# Changes to a minibinder against Endonuclease V

The target was Endonuclease V from Candidatus Naiadarchaeales.

Target sequence: MEELFPQKLTLKEANEFQDKLAARLILEDDLNDSIEKIGAATMHTRGDFITISAAIFKTDSDLKKFEIIDKNIVREKSPFPAVPGLESFRDGEILTRILRGFSKPDLFFIEGHGVNHPHKLGLASHVGLALDLPTIAVSRDFIAGRIQTVDGKDAIVENGEARGAILKSGTLKIYVSPGHRISWQTAFELAKKCTKSIYPEPLKIVQQNMIEAINSAVKT

Starting binder: MTYYDQLMAAFREAARRVGIKSLEEFEEDVVQFFKADDDDDDDDYAVIALRLRSGRVVKIKLPRRR

Backbone model:
């Protein structure tokens, strides 16, 4: 079995590992024409623990209704600190294990970064390779690149390559990037279709589930 | 300035504090990351500890992400 989440790497070794894996990403559309099941995952770190909330949704042809058909919320010790650009070494193995426990969706929305990342391997890209599934990253954080209008969209560009786009709602914005097996254009359009206000509904729902779980644990 | 640019600036400052002249040499000298014992002291800043090849620990501060 290939080790996709090695531990105890130096910074240089971690970045080199990311560069090597990033060369394996598929950034063209390689997903089902009809999207019927969507996965979503988010995480929250506090102290020495990470809480991961994930779910699989059945959806309609317009991507407007989302019914949970499976979900899981776990709290585990965090093996790695929150270092910008190295999040997948903290979260990726745990997240991959949890997501492998679900029935296979047509794609996953993952809170975090995708190919728009200093080493082109954000959490969604790393997990997408490990699952061998289409993944889309959505984040409120701008980690890399420059904003440039491409084809009527606020694209995120680095080295002449579009690596994502900005989805705006009034003064609020999120950064959308392909993870694996999807183009930046399709990743943006799917994120936009799933969004009613500022955030794709599957991600909003798993975030709400996570908050409720954290709040219940505190009260007890 | 991107959040990664802020990390690189923090690395340069840490390198200077320990007498390492280039960012590249500093990055090669960092062998471990871990959460600092005072990471939770500030809601606005995260504290990350870096272990160097010598065994010395240096701390950096980064604005927390949303």
């Amino acid at each position: 079995m290939e080790e996709l989440f090695p531990q105890k790497l130096t910074l240089k070794e971690a970045n080199e590992f990311q560069d090597k894996l990033a060369a394996r990403l598929i950034l063209e559309d390689d997903l089902n024409d009809s999207i019927e099941k969507i996965g979503a995952a988010t995480m929250h770190t506090r102290g020495d623990f990470i809480t991961i909330s994930a779910a699989i949704f059945k959806t309609d042809s317009d991507l407007k209704k989302f019914e949970i058909i499976d979900k899981n919320i776990v709290r585990e010790k965090s093996p790695f600190p929150a270092v910008p650009g190295l999040e997948s070494f903290r979260d990726g193995e745990i997240l991959t294990r949890i997501l492998r426990g679900f029935s296979k969706p047509d794609l996953f929305f993952i809170e975090g970064h995708g190919v728009n990342h200093p080493h082109k391997l954000g959490l969604a890209s790393h997990v997408g390779l490990a699952l061998d599934l289409p993944t889309i990253a959505v984040s409120r954080d701008f980690i890399a690149g420059r904003i440039q209008t491409v084809d009527g969209k606020d694209a995120i560009v680095e080295n002449g390559e579009a690596r994502g786009a900005i989805l705006k709602s009034g003064t609020l914005k999120i950064y959308v990037s392909p993870g694996h097996r999807i183009s930046w254009q399709t990743a943006f359009e799917l994120a936009k279709k799933c969004t009613k206000s500022i955030y794709p509904e599957p991600l909003k729902i798993v975030q709400q589930n996570m908050i409720e779980a954290i709040n219940s644990a505190v009260k007890t | 300035m991107t959040y990664y640019d802020q990390l690189m600036a923090a690395f340069r400052e840490a390198a200077r504090r320990v007498g390492i002249k280039s960012l590249e040499e500093f990055e090669e000298d960092v062998v471990q990351f871990f959460k600092a014992d005072d990471d939770d002291d500030d809601d606005d800043y995260a504290v990350i500890a870096l272990r160097l090849r010598s065994g010395r620990v240096v701390k950096i501060k980064l604005p927390r992400r949303r």

All structures and shifts in binding described here were predicted by computer, not measured.

1. F33W/K35F was predicted to bind far more weakly than the starting design, and could not be placed reliably on the target. In the binder's first strand, Phe33 had nestled among target Leu11, Phe80, Pro81, Val83 and Leu86, while Lys35 hydrogen-bonded to the backbone of target Gly47. Tryptophan may be too bulky, and phenylalanine's side chain cannot hydrogen-bond, but either change could have been responsible.

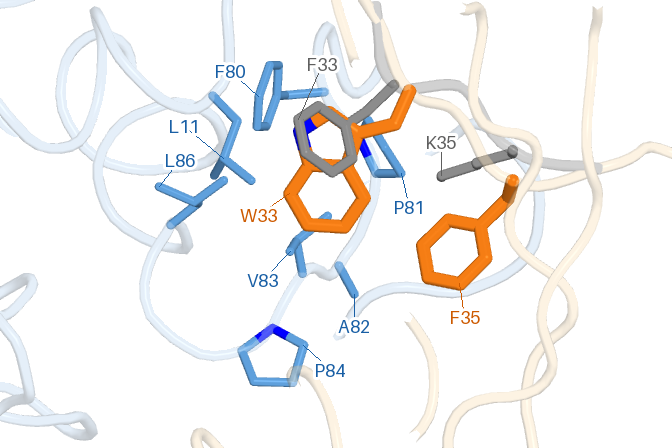
F33W/K35F overlaid on the earlier pose near target Leu11, Phe80, Pro81 and Val83, with old side chains gray, new ones orange and target residues blue. Dashes in these pictures mark polar contacts in a single prediction; a bond that most other predictions lack is treated as absent in the text.

2. R66K was expected to leave affinity about the same and was not kept. The binder's terminal Arg66 only grazed target Arg140 and Asp141, and lysine made no lasting contact. Exchanging positive side chains at such a loose end probably mattered little.

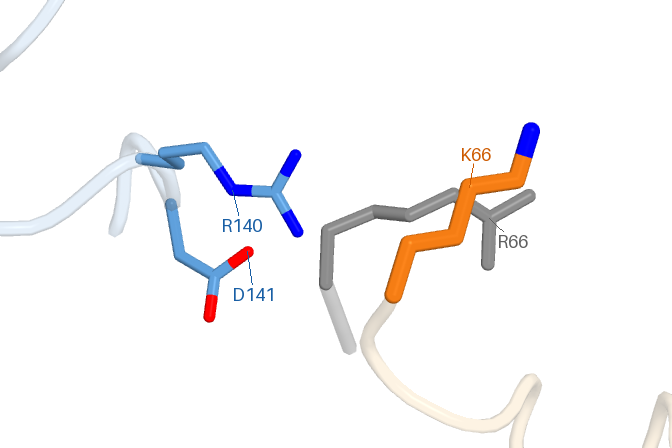
R66K beside target Arg140 and Asp141.

3. F33V/F34L was expected to reduce affinity relative to the starting design, and its placement was uncertain. Valine may be too small to fill the hydrophobic site of binder Phe33. However, binder Phe34, which only brushed target Pro81, changed too, so the cause could not be isolated.

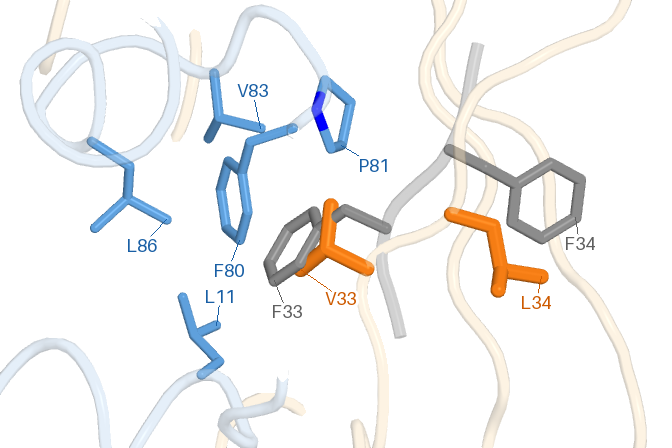
F33V/F34L with target Leu11, Phe80, Pro81, Val83 and Leu86.

4. V30I was predicted to bind more tightly and became the current lead. Val30, in the loop before the binder's first strand, had hardly reached target Thr10 and Leu11. Isoleucine settled against Leu11, suggesting that its extra carbon closed a small hydrophobic gap.

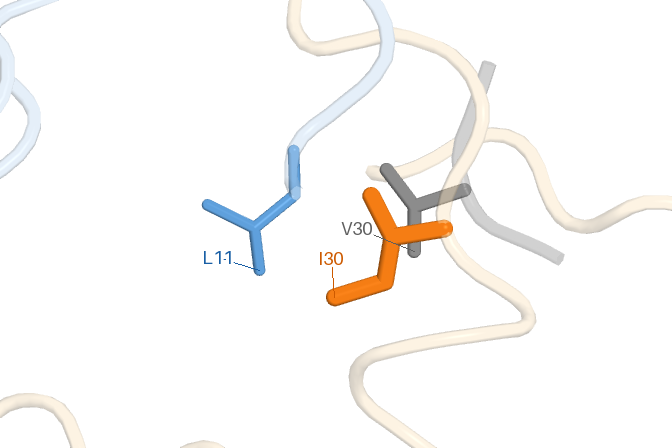
V30I next to target Leu11.

5. K35H was expected to enhance affinity and joined V30I in the current lead. Binder Lys35 had touched target Gly47 and Pro81. Histidine kept the hydrogen bond to the Gly47 backbone, added one to the backbone of target Ser78, and lay against Asp48, Pro79 and Pro81. Binder Phe33 also gained contact with target Phe80. A compact polar ring seemed well suited to bridging these target loops.

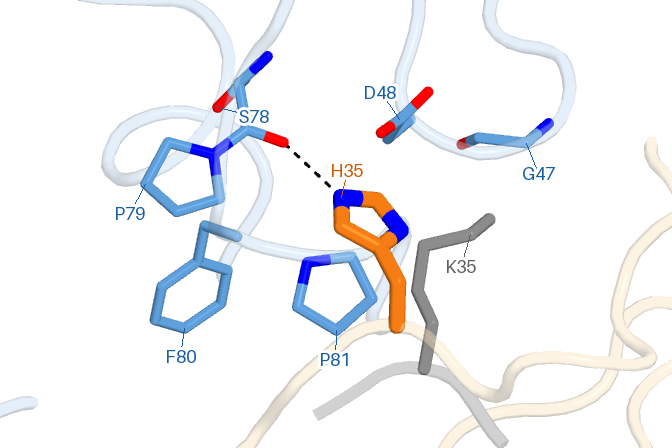
K35H among target Gly47, Asp48, Ser78, Pro79 and Pro81.

6. Y3L/E28G was predicted to tighten binding, and both changes entered the current lead. In the binder's first helix, Leu3 preserved tyrosine's contacts with target Pro84 and Ile143 and its backbone hydrogen bond with Phe142, while also reaching Asp141. In the second helix, Gly28 gave up glutamate's salt bridge to target Lys12. That bridge was evidently dispensable here, though neither change was tested alone.

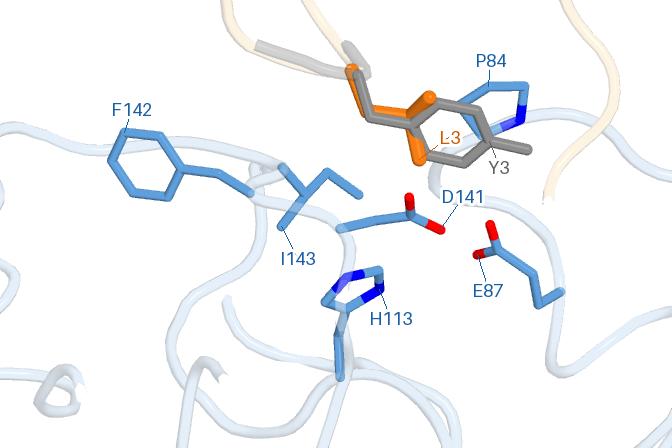
Y3L with target Pro84, Asp141, Phe142 and Ile143.

7. H35Y was predicted to bind more weakly than the current lead. Tyrosine touched target Gly47 and Pro81 and hydrogen-bonded to the Ala82 backbone, but lost histidine's bonds to Gly47 and Ser78 and its contacts with Asp48 and Pro79. The longer side chain probably put its polar group beyond those backbone partners.

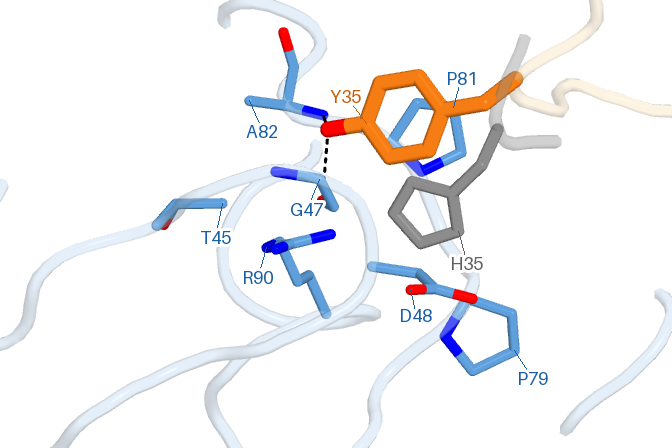
H35Y near target Gly47, Asp48, Pro79, Pro81 and Ala82.

8. L7F/F34L was expected to reduce affinity sharply. In the binder's first helix, Leu7 had rested on target Val83, and phenylalanine reached Pro84 as well. Position 34 remained peripheral. Although binder Glu24 gained a salt bridge to target Lys12, binder Leu3 lost its packing against target Asp141 and Ile143, and binder Val31 left target Thr10. The pair may have shifted the binder on its site.

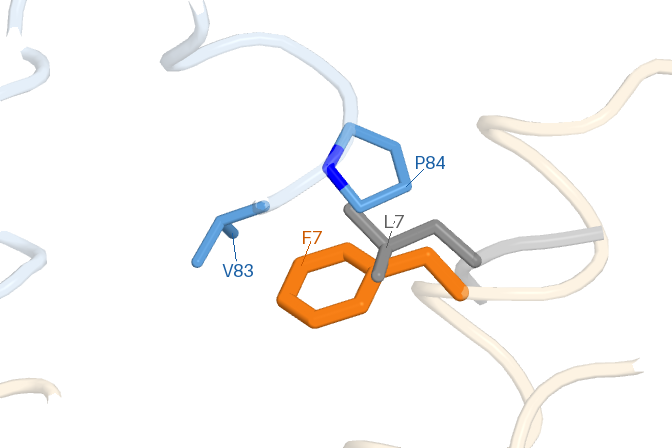
L7F beside target Val83 and Pro84.

9. L7F alone was also predicted to weaken binding against the current lead, though less severely. The ring again spanned target Val83 and Pro84. Binder Glu24 and Glu27 made new polar contacts around target Leu11 and Lys12, but binder Val31 and Arg65 lost their packing against target Thr10 and Asp141, respectively. The ring's bulk may have disturbed the fit, and the milder outcome suggested that F34L had carried its own cost.

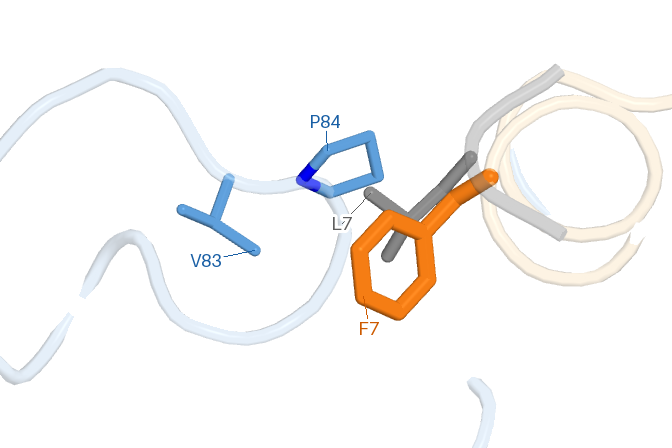
L7F, as a single change, with target Val83 and Pro84.

10. With E24D, binding was predicted to be much weaker, and no dependable pose emerged. Glu24, in the binder's second helix, had no steady target contact in the current lead, so contacts did not explain this result. Aspartate favors helices less than glutamate does, which might have unsettled the fold.

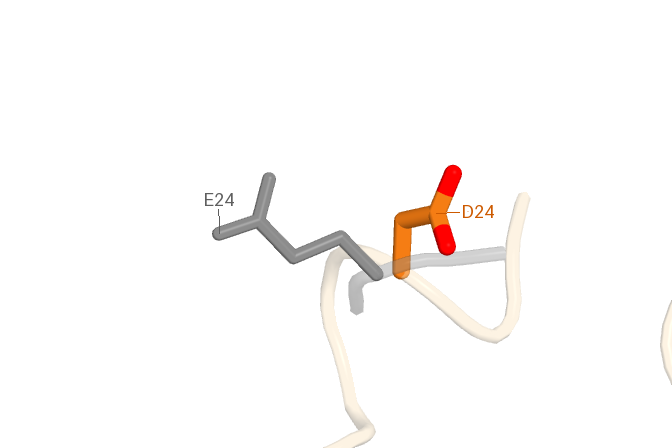
E24D overlaid on the earlier pose, with no target residue close enough to be drawn.

11. E27K was expected to reduce affinity. Both side chains at this position in the binder's second helix lay against target Leu11, and binder His35 even gained a hydrogen bond to the backbone of target Pro79. The contacts offered no clear explanation, although a positive charge might be unwelcome near target Lys12.

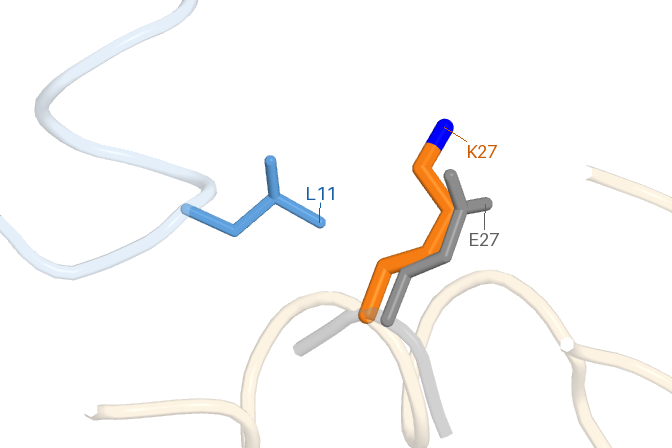
E27K next to target Leu11.

12. For L7E, the prediction was weaker binding. Glutamate touched target Pro84 in place of Val83. Binder Tyr4, Met8 and Phe11 also met Pro84, while binder Leu3 lost it, binder Phe11 left target Leu11, and Tyr4 lost its backbone bond to target Ile143. A charge on this hydrophobic surface apparently repositioned the first helix.

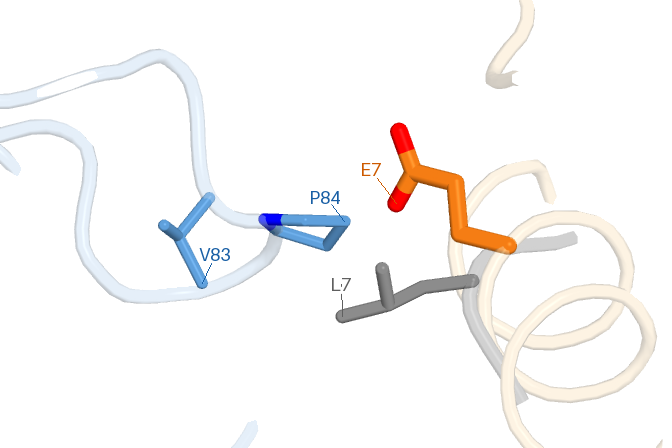
L7E near target Val83 and Pro84.

13. L7I was predicted to bind far more weakly. Isoleucine likewise traded target Val83 for Pro84, and binder Leu62 replaced binder Ile48 against Val83. Binder Arg65 left target Glu87 and Asp141 for Met43 and Glu111. Since isoleucine is leucine's isomer and branches nearer the backbone, position 7 seemed to depend on shape as well as hydrophobicity.

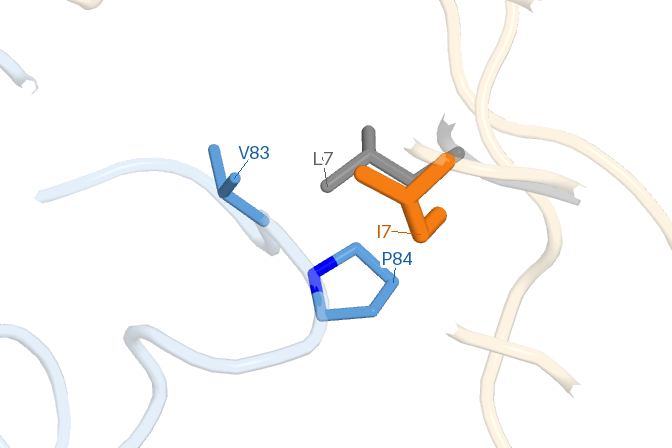
L7I beside target Val83 and Pro84.

14. Y4D was expected to reduce affinity greatly, and left the binder's position uncertain. Tyr4, in the binder's first helix, had lain against target Pro118 and Ile143 and made a backbone hydrogen bond with Ile143. Short, charged aspartate probably could not cover that nonpolar surface.

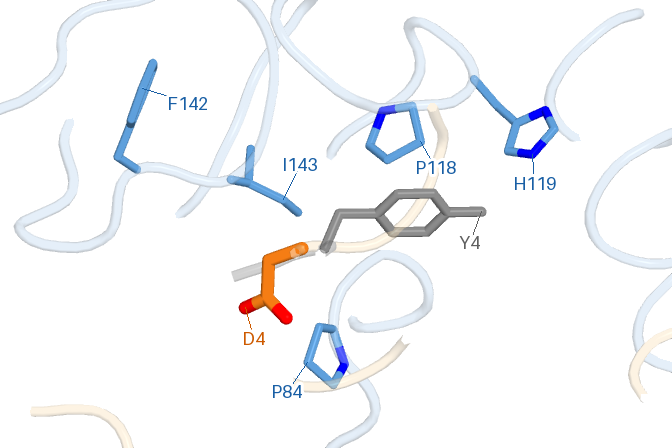
Y4D overlaid on the earlier pose near target Pro118, His119, Phe142 and Ile143.

15. Y4K was also predicted to bind much more weakly than the current lead. Lysine still reached target Pro118 but lost both the packing and the backbone bond with Ile143, and binder Arg65 lost its packing against target Asp141. With either charge faring badly, tyrosine's broad ring was probably what suited this site.

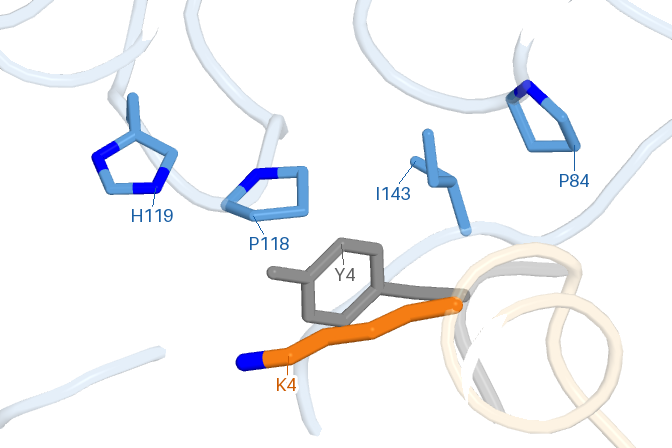
Y4K with target Pro118, His119 and Ile143.

16. E27K/F34L was expected to cause a large drop in affinity. Binder Lys27 touched target Leu11 and Lys12, made backbone bonds with both, and hydrogen-bonded to Asn15. Yet binder Val31 left target Thr10, binder His35 left target Pro79, and binder Arg65 lost its salt bridge to target Glu87. The drop exceeded that for E27K alone, again implicating F34L. Since position 34 scarcely met the target, its ring may support the binder's own fold.

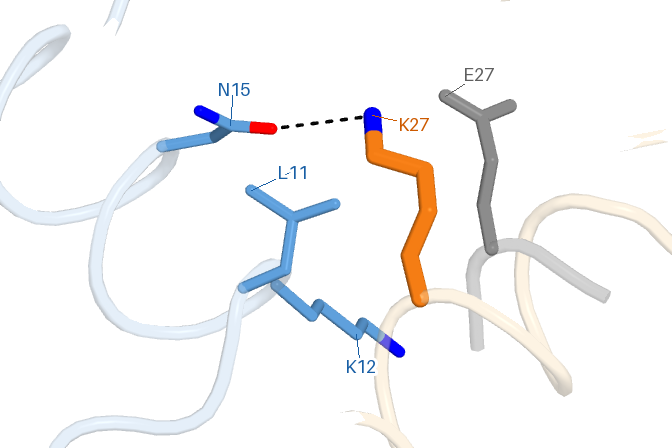
E27K near target Leu11, Lys12 and Asn15.

17. E27D was predicted to bind far more weakly. Aspartate retained contact with target Leu11 and added a backbone bond with Lys12, but binder Val31 lost target Thr10 and binder His35 lost its bond to target Ser78. Keeping the negative charge was not enough, so glutamate's length or helical preference probably mattered too.

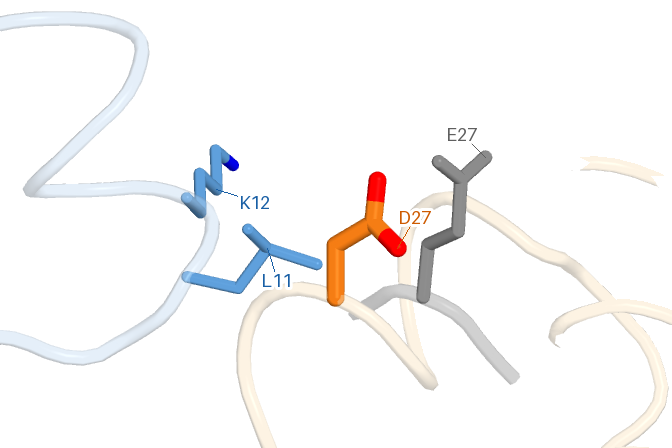
E27D beside target Leu11 and Lys12.

The best design was the lead from variant 6, carrying Y3L/E28G/V30I/K35H. It had a confidently modelled interface and was predicted to bind far more tightly than the starting design.

Final binder: MTLYDQLMAAFREAARRVGIKSLEEFEGDIVQFFHADDDDDDDDYAVIALRLRSGRVVKIKLPRRR

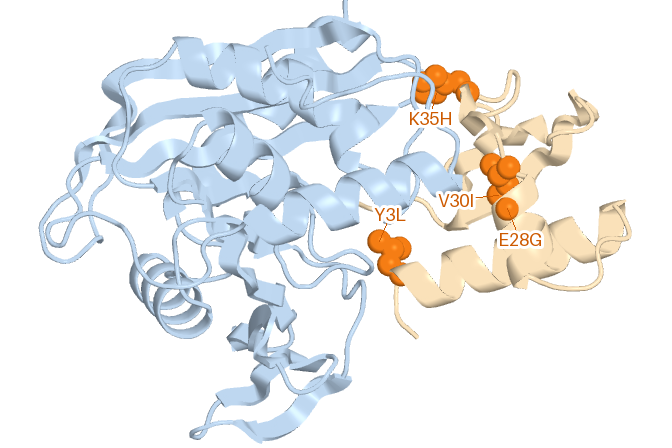
The final complex, with the target pale blue, the binder pale orange and side chains that differ from the start shown as orange spheres.

For this target, the predictions favored closely fitted hydrophobic side chains. Binder Phe33 sat at the center, among target Leu11, Phe80, Pro81, Val83 and Leu86, though it was never changed alone. Binder position 7 preferred leucine against target Val83, position 30 preferred isoleucine against target Leu11, and position 4 preferred tyrosine across target Pro118 and Ile143. Binder Leu3, introduced together with Gly28, fitted beside target Pro84 and Ile143. At binder position 35, the favored side chain was histidine, able to hydrogen-bond to the backbones of target Gly47 and Ser78. Salt bridges from binder Asp40 and Asp43 to target Arg46, and from binder Arg65 to target Glu87, were present but untested.

The predictions argued against charges at binder positions 4 and 7, phenylalanine or isoleucine at 7, and tyrosine at 35. They also favored keeping binder Glu24, Glu27 and probably Phe34, where even modest substitutions lowered the expected affinity. New local contacts often came with losses elsewhere, so each change was best judged across the whole interface.